Interviewer: The target is a YdeI/OmpD-associated family protein from Pseudomonadota: IIAFASAADWEAWLGAQPRTSSGVWLKFAKKSSGIASVSQPEAVEGALCHGWIDGQSNPVDKDFWLIRFTPRKARSRWS

The starting antibody Fv, numbered sequentially along each chain, is: VH: EVQLVESGGGLVKPGGSLRLSCAASGYIDLRAPIHWVRQAPGKGLEWIGYIHVLQEITHYNEKFKTRFTISVDKAKNSAYLQMNSLRAEDTAVYYCTRYRPTQPGLIYWGQGTLVTVSS VL: DIQMTQSPSSLSASVGDRVTITCRASEDIDGYLAWYQQKPGKVPKLLIYDADKLKTGVPSRFSGTGSGTDYTLTISSLQPEDVATYFCQQLFSRSLTFGQGTKLEIK

A model of the two together, with the target as the first chain:
């Protein structure tokens, strides 16, 4: 499990990951919590721009979510 | 301003195939996925899948992933929907749409192209 | 996938009435919800994004509320031009899913 206060930190972390990474669980604050966090839209957009996709989401508590992000192969196997 | 134009619709027999095109004009945003959505006559909207243009990552509604394939040609600023093994229930207007998660107020829809699957 | 359920599926009201349409998500979508209006033969038109934010150019009689799994579109005073089908859409996950729609008619 990993967390970031900003989209910039999240995308920096993504850019440092090897293509063989097994993925990560991102913990982020719900919009309603008021807690500083990379937002859900920022996380999804940033991931896609780095070749990662979102998957399963799990609530943690009233303030936080977990979303699974995994790298995808360059170029879809659907050619 | 972004404009999306679908084409390639028409009449096709059950079991047939058809490739739809979505041509983007103006600035193409490589960070925004292109989605395909369909609407059967008198029915609601049904998401088919998307392609992220820059990364060429696709994701599909499970209902369609065995018969439909989304691709992109960056040089032509175009996305495609290849539909195989068509059935009467695939009769619908097919839209492409551009949606960027961090800009939810800026969603663009094409005008749609009609696909009719009939004997 | 996150399922979106709208109610009612159809509704008739008089000009000037307050109209309420609801949308329920199968799991918490944290306010990442849009409302669309679709007139016959036209493409869907965005009304509300982020559950409660009015798209520029949309009349102020339209409003959105809700959180968690339960969301509401309200038309404060129905006008004749508001006859349409209304859809909700979740945007929490990148798998876009839509409610089945609510047909709104004038009595």
């Amino acid at each position: 499990i990993i967390a970031f206060a900003s989209a910039a930190d999240w995308e920096a972390w993504l850019g440092a990951q090897p293509r063989t990474s097994s993925g990560v669980w991102l913990k982020f604050a719900k919009k309603s919590s008021g807690i500083a966090s990379v937002s859900q839209p920022e996380a999804v957009e940033g991931a896609l721009c780095h070749g990662w996709i979102d998957g399963q989401s799990n609530p943690v508590d009233k303030d936080f979510w977990l979303i699974r992000f995994t790298p995808r192969k360059a170029r879809s196997r659907w050619s | 301003e972004v404009q999306l134009v679908e084409s390639g619709g028409g009449l096709v027999k059950p079991g047939g195939s058809l490739r739809l095109s979505c041509a983007a004009s103006g600035y193409i945003d490589l960070r925004a996925p292109i989605h395909w959505v369909r609407q059967a006559p008198g029915k609601g909207l049904e998401w088919i899948g998307y392609i992220h243009v820059l990364q060429e990552i696709t994701h599909y509604n499970e209902k369609f992933k065995t018969r439909f394939t989304i691709s992109v040609d960056k040089a032509k600023n175009s996305a495609y929907l290849q539909m195989n093994s068509l059935r009467a229930e695939d009769t619908a207007v097919y839209y492409c749409t551009r949606y960027r998660p961090t800009q939810p107020g800026l969603i663009y829809w094409g005008q749609g192209t009609l696909v009719t699957v009939s004997s | 996938d996150i399922q979106m359920t709208q109610s009612p599926s159809s509704l008739s009201a008089s000009v000037g009435d307050r109209v309420t349409i609801t949308c329920r998500a199968s799991e918490d979508i944290d306010g990442y919800l849009a409302w669309y209006q679709q007139k016959p033969g036209k493409v869907p038109k965005l009304l509300i994004y982020d559950a409660d934010k009015l798209k520029t150019g949309v009349p102020s009689r339209f409003s959105g509320t809700g959180s968690g799994t339960d969301y509401t579109l309200t038309i404060s005073s129905l006008q004749p031009e508001d006859v349409a089908t209304y859809f909700c859409q979740q945007l929490f996950s990148r798998s876009l899913t839509f409610g089945q729609g609510t047909k709104l008619e004038i009595k």

Designer: None of these binders has been made or tested, so every structure and binding effect is a prediction.

Interviewer: What happens with heavy P101→L + light D30→N?

Designer: Predicted binding is much weaker. In the parent, heavy P101 rests against target P41 and E45, while light D30 lies along target K30 and K31, hydrogen bonding to the K31 backbone. Asparagine removes a negative charge beside those lysines, but the candidate has no reliable pose, and neither mutation can be singled out.

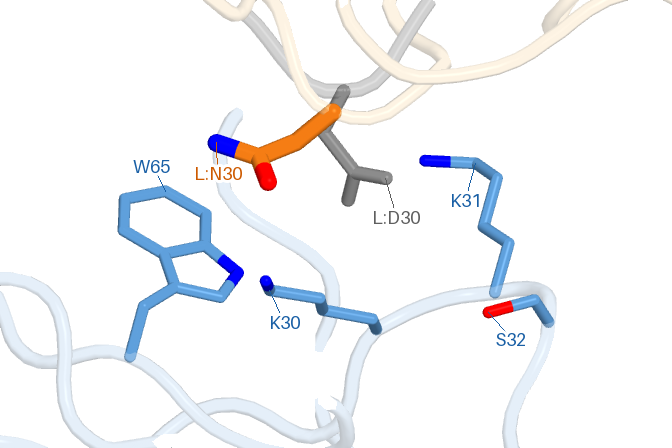
Light D30→N near target K30, K31, S32 and W65, with the old side chain gray, the new one orange and the target blue. In every panel, a dashed line is a polar contact in that particular model; the discussion ignores those that don't recur across predictions.

Interviewer: And heavy L54→K?

Designer: It scores far below the parent, with no dependable placement on the target. The leucine in CDR-H2 only grazes target C49, so that contact hardly explains the drop.

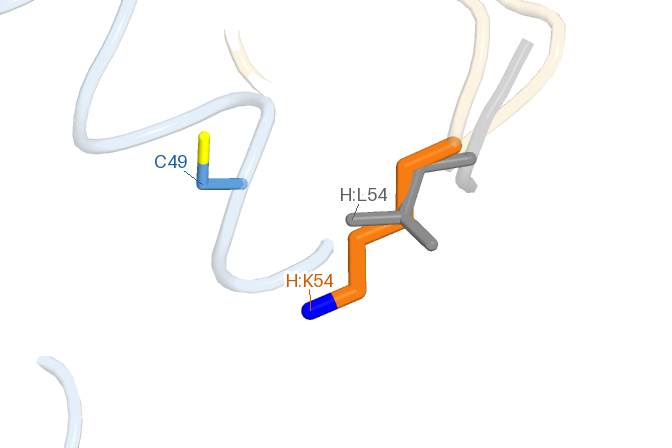
Heavy L54→K beside target C49.

Interviewer: How about light Y32→A + light S93→N?

Designer: The predicted effect is strongly negative, and the pose becomes uncertain. Light Y32 covers target Q40 and P41, whereas light S93 just brushes target D54. Losing the aromatic ring is a plausible cause, though the pair leaves that unproven.

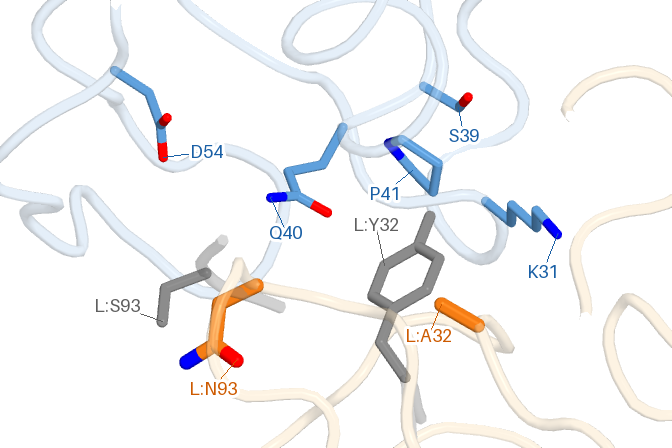
Light Y32→A + light S93→N with target K31, S39, Q40, P41 and D54.

Interviewer: What does light R94→K do?

Designer: Predicted binding is about the same, so the parent stays. Lysine keeps this CDR-L3 position's salt bridge to target D54 but loses the hydrogen bond to its backbone. Elsewhere, heavy Q55 gains hydrogen bonds and heavy R31 loses its salt bridge to target E11, changes that may offset each other.

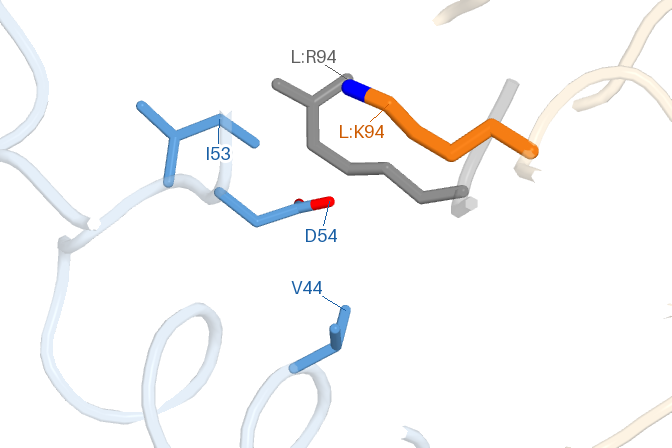
Light R94→K near target V44, I53 and D54.

Interviewer: And heavy H52→N?

Designer: This candidate is predicted to bind better and becomes the parent. Histidine touches target L48 and C49, while the smaller asparagine touches only L48. Heavy L54 now settles against target C49, heavy Q55 reaches target H50, and heavy H59 meets target L48. The smaller residue may let CDR-H2 fit the helix more closely, although heavy T102 loses a backbone hydrogen bond to target E45.

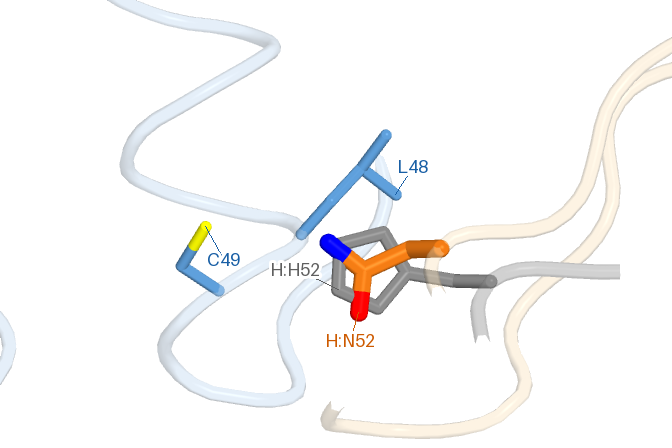
Heavy H52→N beside target L48 and C49.

Interviewer: What about heavy P33→L + heavy P101→L?

Designer: It scores above the parent, and both mutations carry forward. Neither proline holds a steady contact in that parent. Heavy L33 now meets target L48, and heavy L101 lies across target P41, V44 and E45, with a backbone hydrogen bond to E45. Heavy T102 regains its own backbone bond there. Leucine offers more nonpolar surface and the backbone NH that proline lacks, which probably suits this helix face.

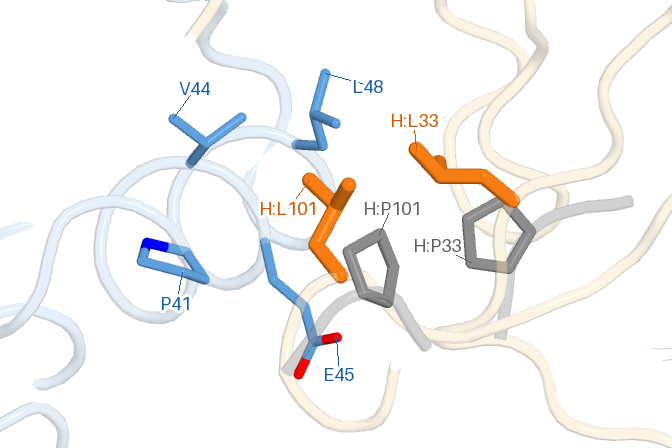
Heavy P33→L + heavy P101→L with target P41, V44, E45 and L48.

Interviewer: How does heavy R31→H + heavy H59→Y + heavy T102→N fare?

Designer: It is predicted to bind much worse, and the pose shifts. Heavy R31 forms salt bridges with target E11 and E45, but histidine only touches target C49 and H50. Heavy 102 leaves target P41, E42 and E45 to hydrogen bond with target E11. Heavy 59 has little contact either way. I suspect the lost grip around target E45, though the mutations aren't separated.

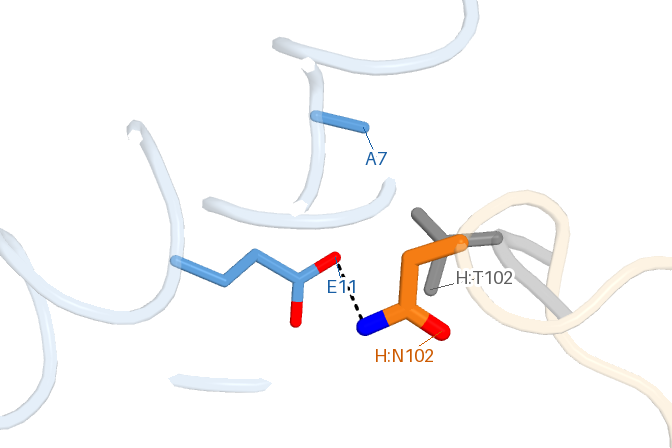
Heavy T102→N near target A7 and E11, with the parent overlaid on the candidate's pose.

Interviewer: And heavy N52→H + heavy L101→P?

Designer: Predicted binding is weaker. Histidine regains target C49, but heavy L54 loses it. Proline still touches target P41 and E45, yet gives up V44 and the backbone hydrogen bond. With both reversions made together, heavy L33 alone does not preserve the earlier gains.

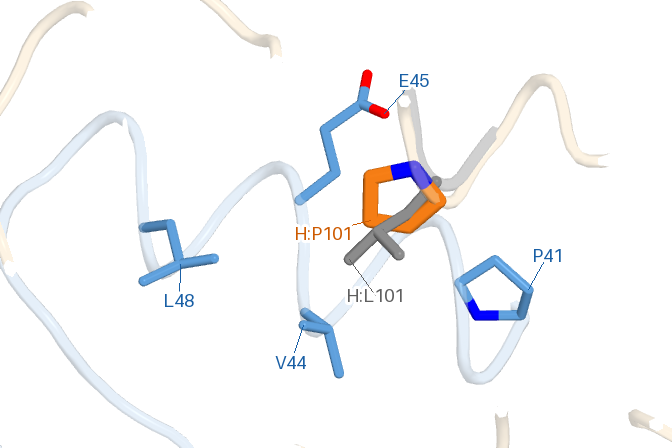
Heavy L101→P with target P41, V44, E45 and L48.

Interviewer: What comes of light D50→F?

Designer: The candidate scores far below the parent and sits in a different pose. The CDR-L2 aspartate only skims target K31, and phenylalanine finds no steady partner. A negative charge near that lysine may help, but the contacts say little.

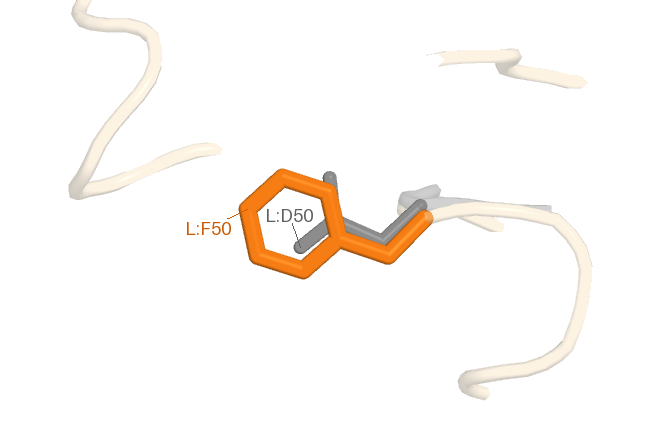
Light D50→F, with the parent overlaid on the candidate's pose and no target residue close enough to draw.

Interviewer: What about heavy L33→Y + heavy T102→E + light S93→R?

Designer: The predicted effect is strongly negative, with no trustworthy pose. In the parent, heavy L33 touches target L48, heavy T102 hydrogen bonds to target E45, and light S93 has no steady contact. Glutamate at heavy 102 would face target E42 and E45, so repulsion is plausible, but either other mutation could contribute.

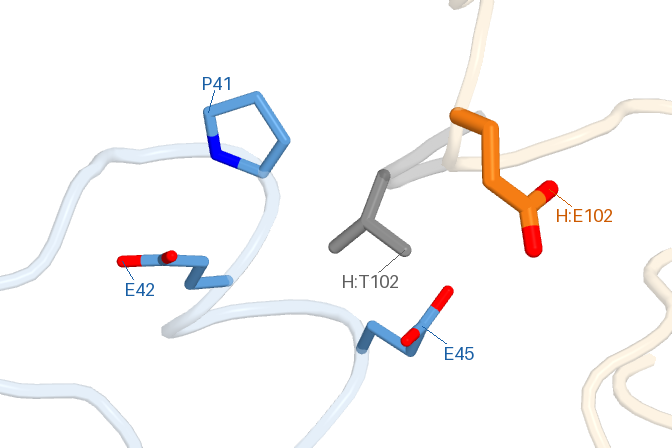
Heavy T102→E near target P41, E42 and E45, with the candidate overlaid on the parent's pose.

Interviewer: And light D30→Y?

Designer: It is predicted to bind far worse, and no clear pose emerges. Tyrosine replaces a small acid that sits against target K30 and K31 and bonds to the K31 backbone. Both this and the earlier asparagine remove the charge, which suggests that the lysines favor an acidic neighbor.

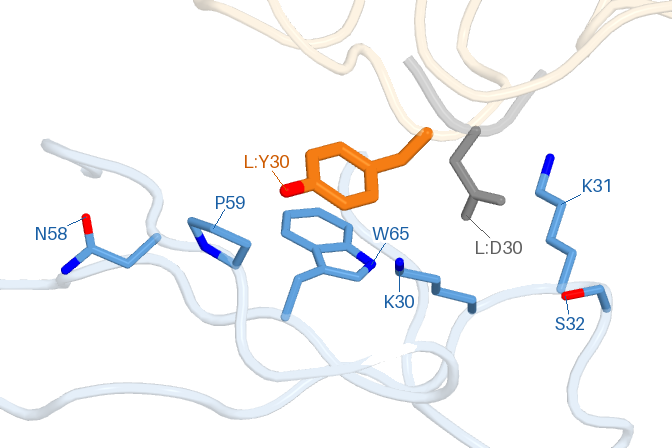
Light D30→Y near target K30, K31, S32 and W65.

Interviewer: How about heavy R31→H + heavy I57→Q + light Y32→H?

Designer: Predicted binding is much weaker, and the placement is unreliable. These mutations disturb separate patches: heavy R31 pairs with target E11 and E45, heavy I57 nestles among target L48, G51, I53 and R72, and light Y32 covers target K31, Q40 and P41. Losing charge, nonpolar contact or ring area could each matter.

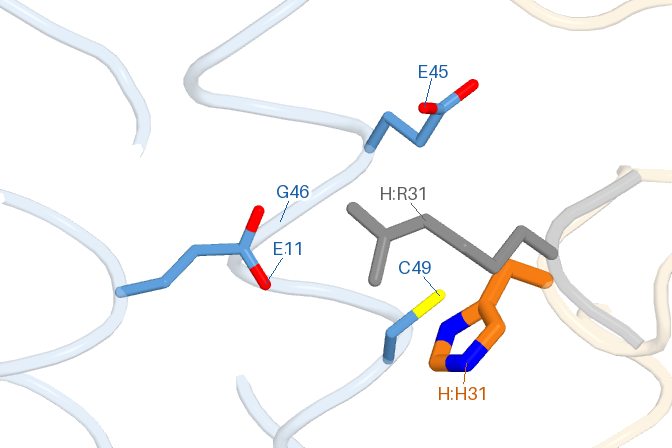
Heavy R31→H near target E11, E45, G46 and C49, with the candidate overlaid on the parent's pose.

Interviewer: And heavy Y50→M + heavy E56→D + heavy T102→Y?

Designer: This scores far below the parent, also without a credible pose. Heavy Y50 leans on target L48, and heavy E56 forms a salt bridge with target R77 that a shorter aspartate might miss. Tyrosine may be too bulky where heavy T102 meets target E45. The causes can't be untangled.

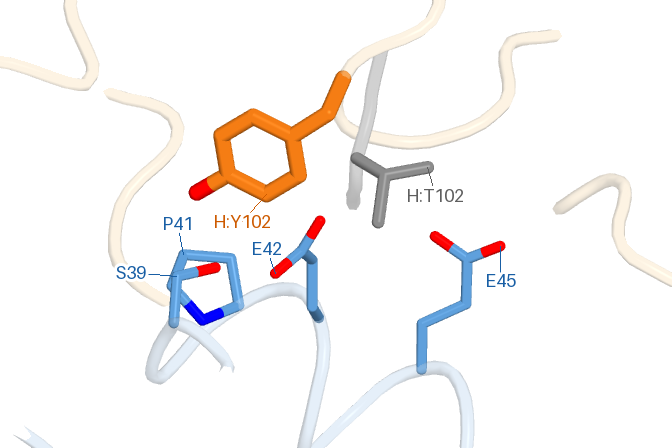
Heavy T102→Y with target S39, P41, E42 and E45.

Interviewer: What does heavy I34→Y + heavy L54→K + light R94→K give?

Designer: The predicted effect is positive, and this becomes the parent. Heavy 34 has no steady target contact before or after, and heavy K54 touches target C49 as leucine did. Light 94 trades contact with target G55 for a hydrogen bond to the target D54 backbone. Light G31 gains a backbone bond to target K31 and light F92 reaches target F28, while heavy L33 loosens from target L48.

Interviewer: How does that compare with those lysines on their own?

Designer: In the starting design, heavy K54 scores far lower and light K94 makes little difference. Their effects appear to depend on the surrounding sequence, and no single mutation earns the credit here.

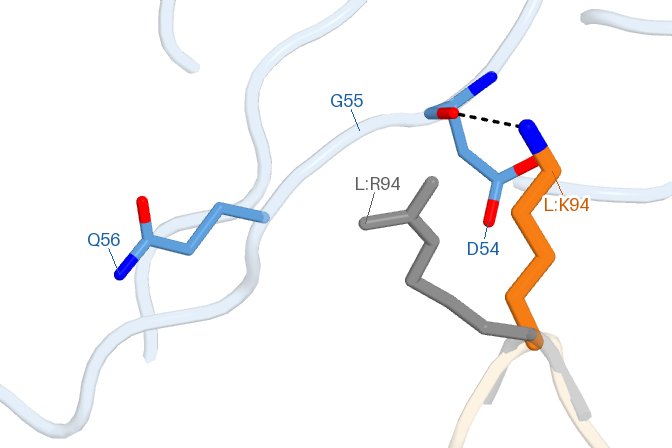
Light R94→K near target D54, G55 and Q56.

Interviewer: What about heavy V53→Y + heavy G105→E + light G31→D?

Designer: It scores about level with the parent, which stays. Neither heavy position contacts the target steadily, before or after. Light D31 only grazes target K31, losing glycine's backbone bond, while heavy Q55 gains a hydrogen bond to target R72, perhaps compensating.

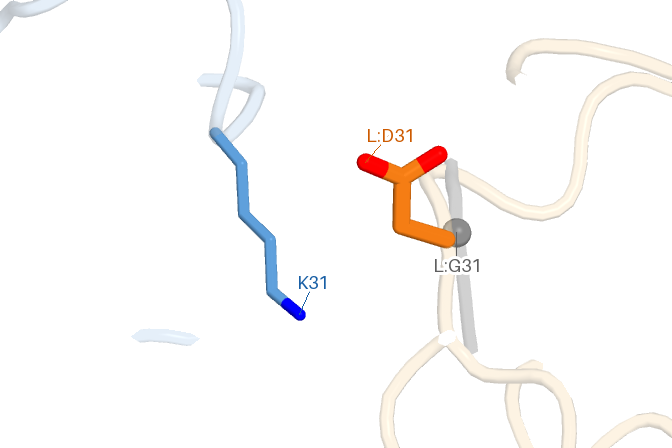
Light G31→D beside target K31.

Interviewer: And heavy L33→P + heavy K54→L + heavy L101→P?

Designer: Predicted binding is far weaker. Heavy 33 loses its faint contact with target L48, and heavy 54 loosens from target C49. Heavy P101 only skims target P41 and E45, and both it and heavy T102 lack the parent's backbone bonds to E45. That fits a role for heavy L101 without isolating it.

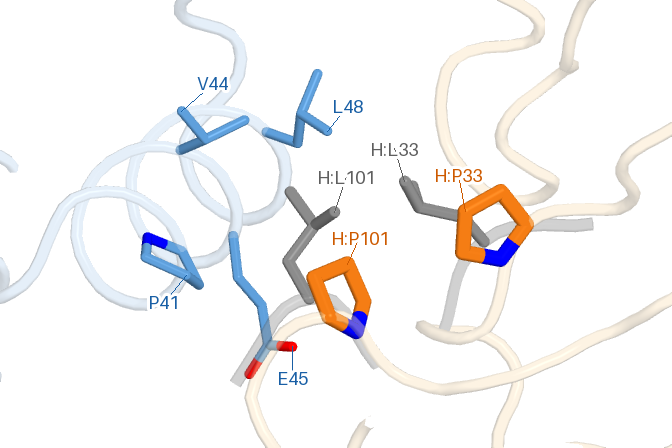
Heavy L101→P + heavy L33→P with target P41, V44, E45 and L48.

Interviewer: How does heavy L101→V + light F92→Y do?

Designer: It is predicted to bind much worse. Valine keeps the backbone bond to target E45, but rests on target P41 instead of V44 and E45. Tyrosine keeps target Q40 and W65 but loses F28. The hydrogen bonds survive at both positions, so poorer nonpolar fit at either may be responsible.

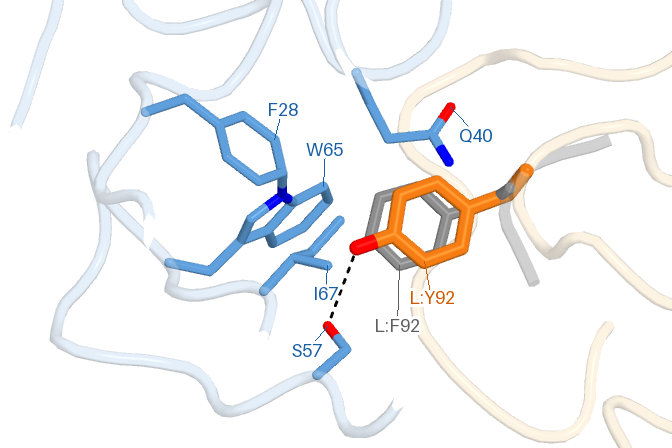
Light F92→Y with target F28, Q40, S57, W65 and I67.

Interviewer: And heavy R31→G + heavy Q55→I + light F92→I?

Designer: The predicted effect is strongly negative. Glycine gives up the salt bridges to target E11 and E45. Heavy I55 loses target L48, H50 and the hydrogen bond to the C49 backbone, which its nonpolar side chain cannot make. Light I92 loses target F28. Any of these could contribute.

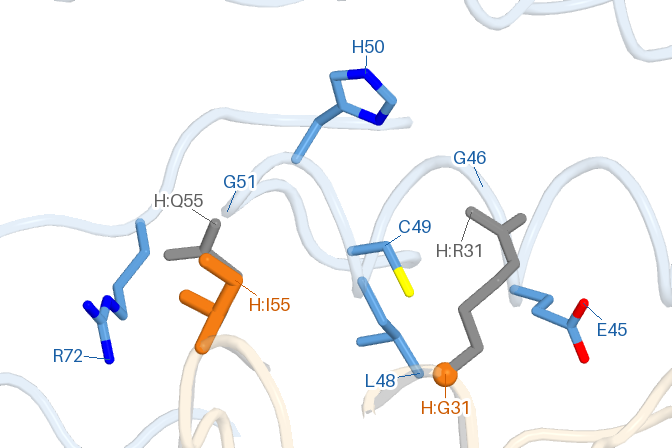
Heavy Q55→I + heavy R31→G with target E45, G46, L48, C49, H50, G51 and R72.

Interviewer: Which design comes out best overall?

Designer: The one carrying heavy P33→L + I34→Y + H52→N + L54→K + P101→L, with light R94→K. It is predicted to bind far better than the start, with a confidently modelled interface: VH: EVQLVESGGGLVKPGGSLRLSCAASGYIDLRALYHWVRQAPGKGLEWIGYINVKQEITHYNEKFKTRFTISVDKAKNSAYLQMNSLRAEDTAVYYCTRYRLTQPGLIYWGQGTLVTVSS VL: DIQMTQSPSSLSASVGDRVTITCRASEDIDGYLAWYQQKPGKVPKLLIYDADKLKTGVPSRFSGTGSGTDYTLTISSLQPEDVATYFCQQLFSKSLTFGQGTKLEIK

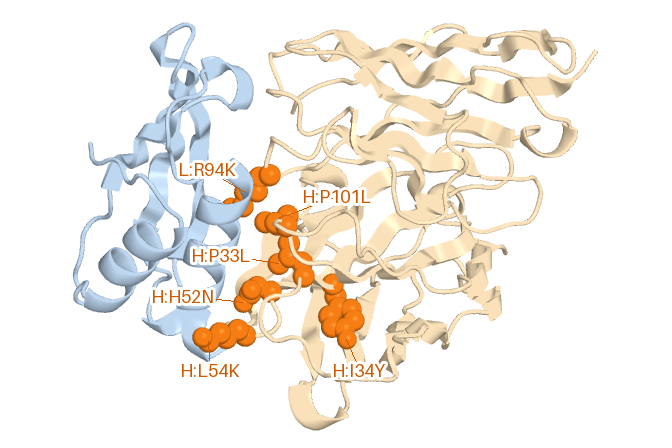
The final complex, with the target pale blue, the binder pale orange and side chains that differ from the start as orange spheres.

Interviewer: What does this target want from a binder?

Designer: The predictions favor a close fit along the target helix from Q40 to H50. Around target E45, that means a positive heavy R31, a nonpolar heavy L101 and a small, hydrogen-bonding heavy T102. Around target L48 and C49, they favor a compact heavy N52, flanked by aromatic Y50, polar Q55 and nonpolar I57 on the same chain.

On the light chain, they favor acidic D28 and D30 beside target K30 and K31, aromatic Y32 over target Q40 and P41, F92 against target F28 and W65, and a basic residue at 94 near target D54.

Single mutations argue against histidine at heavy 52 and against swapping the light D30 or D50 acids for aromatics. Less directly, combinations argue against proline or valine at heavy 101 and against replacing heavy R31, heavy T102, light Y32 or light F92. Lysine at heavy 54 is favored only in combination, so a mutation needs judging in the parent that will carry it.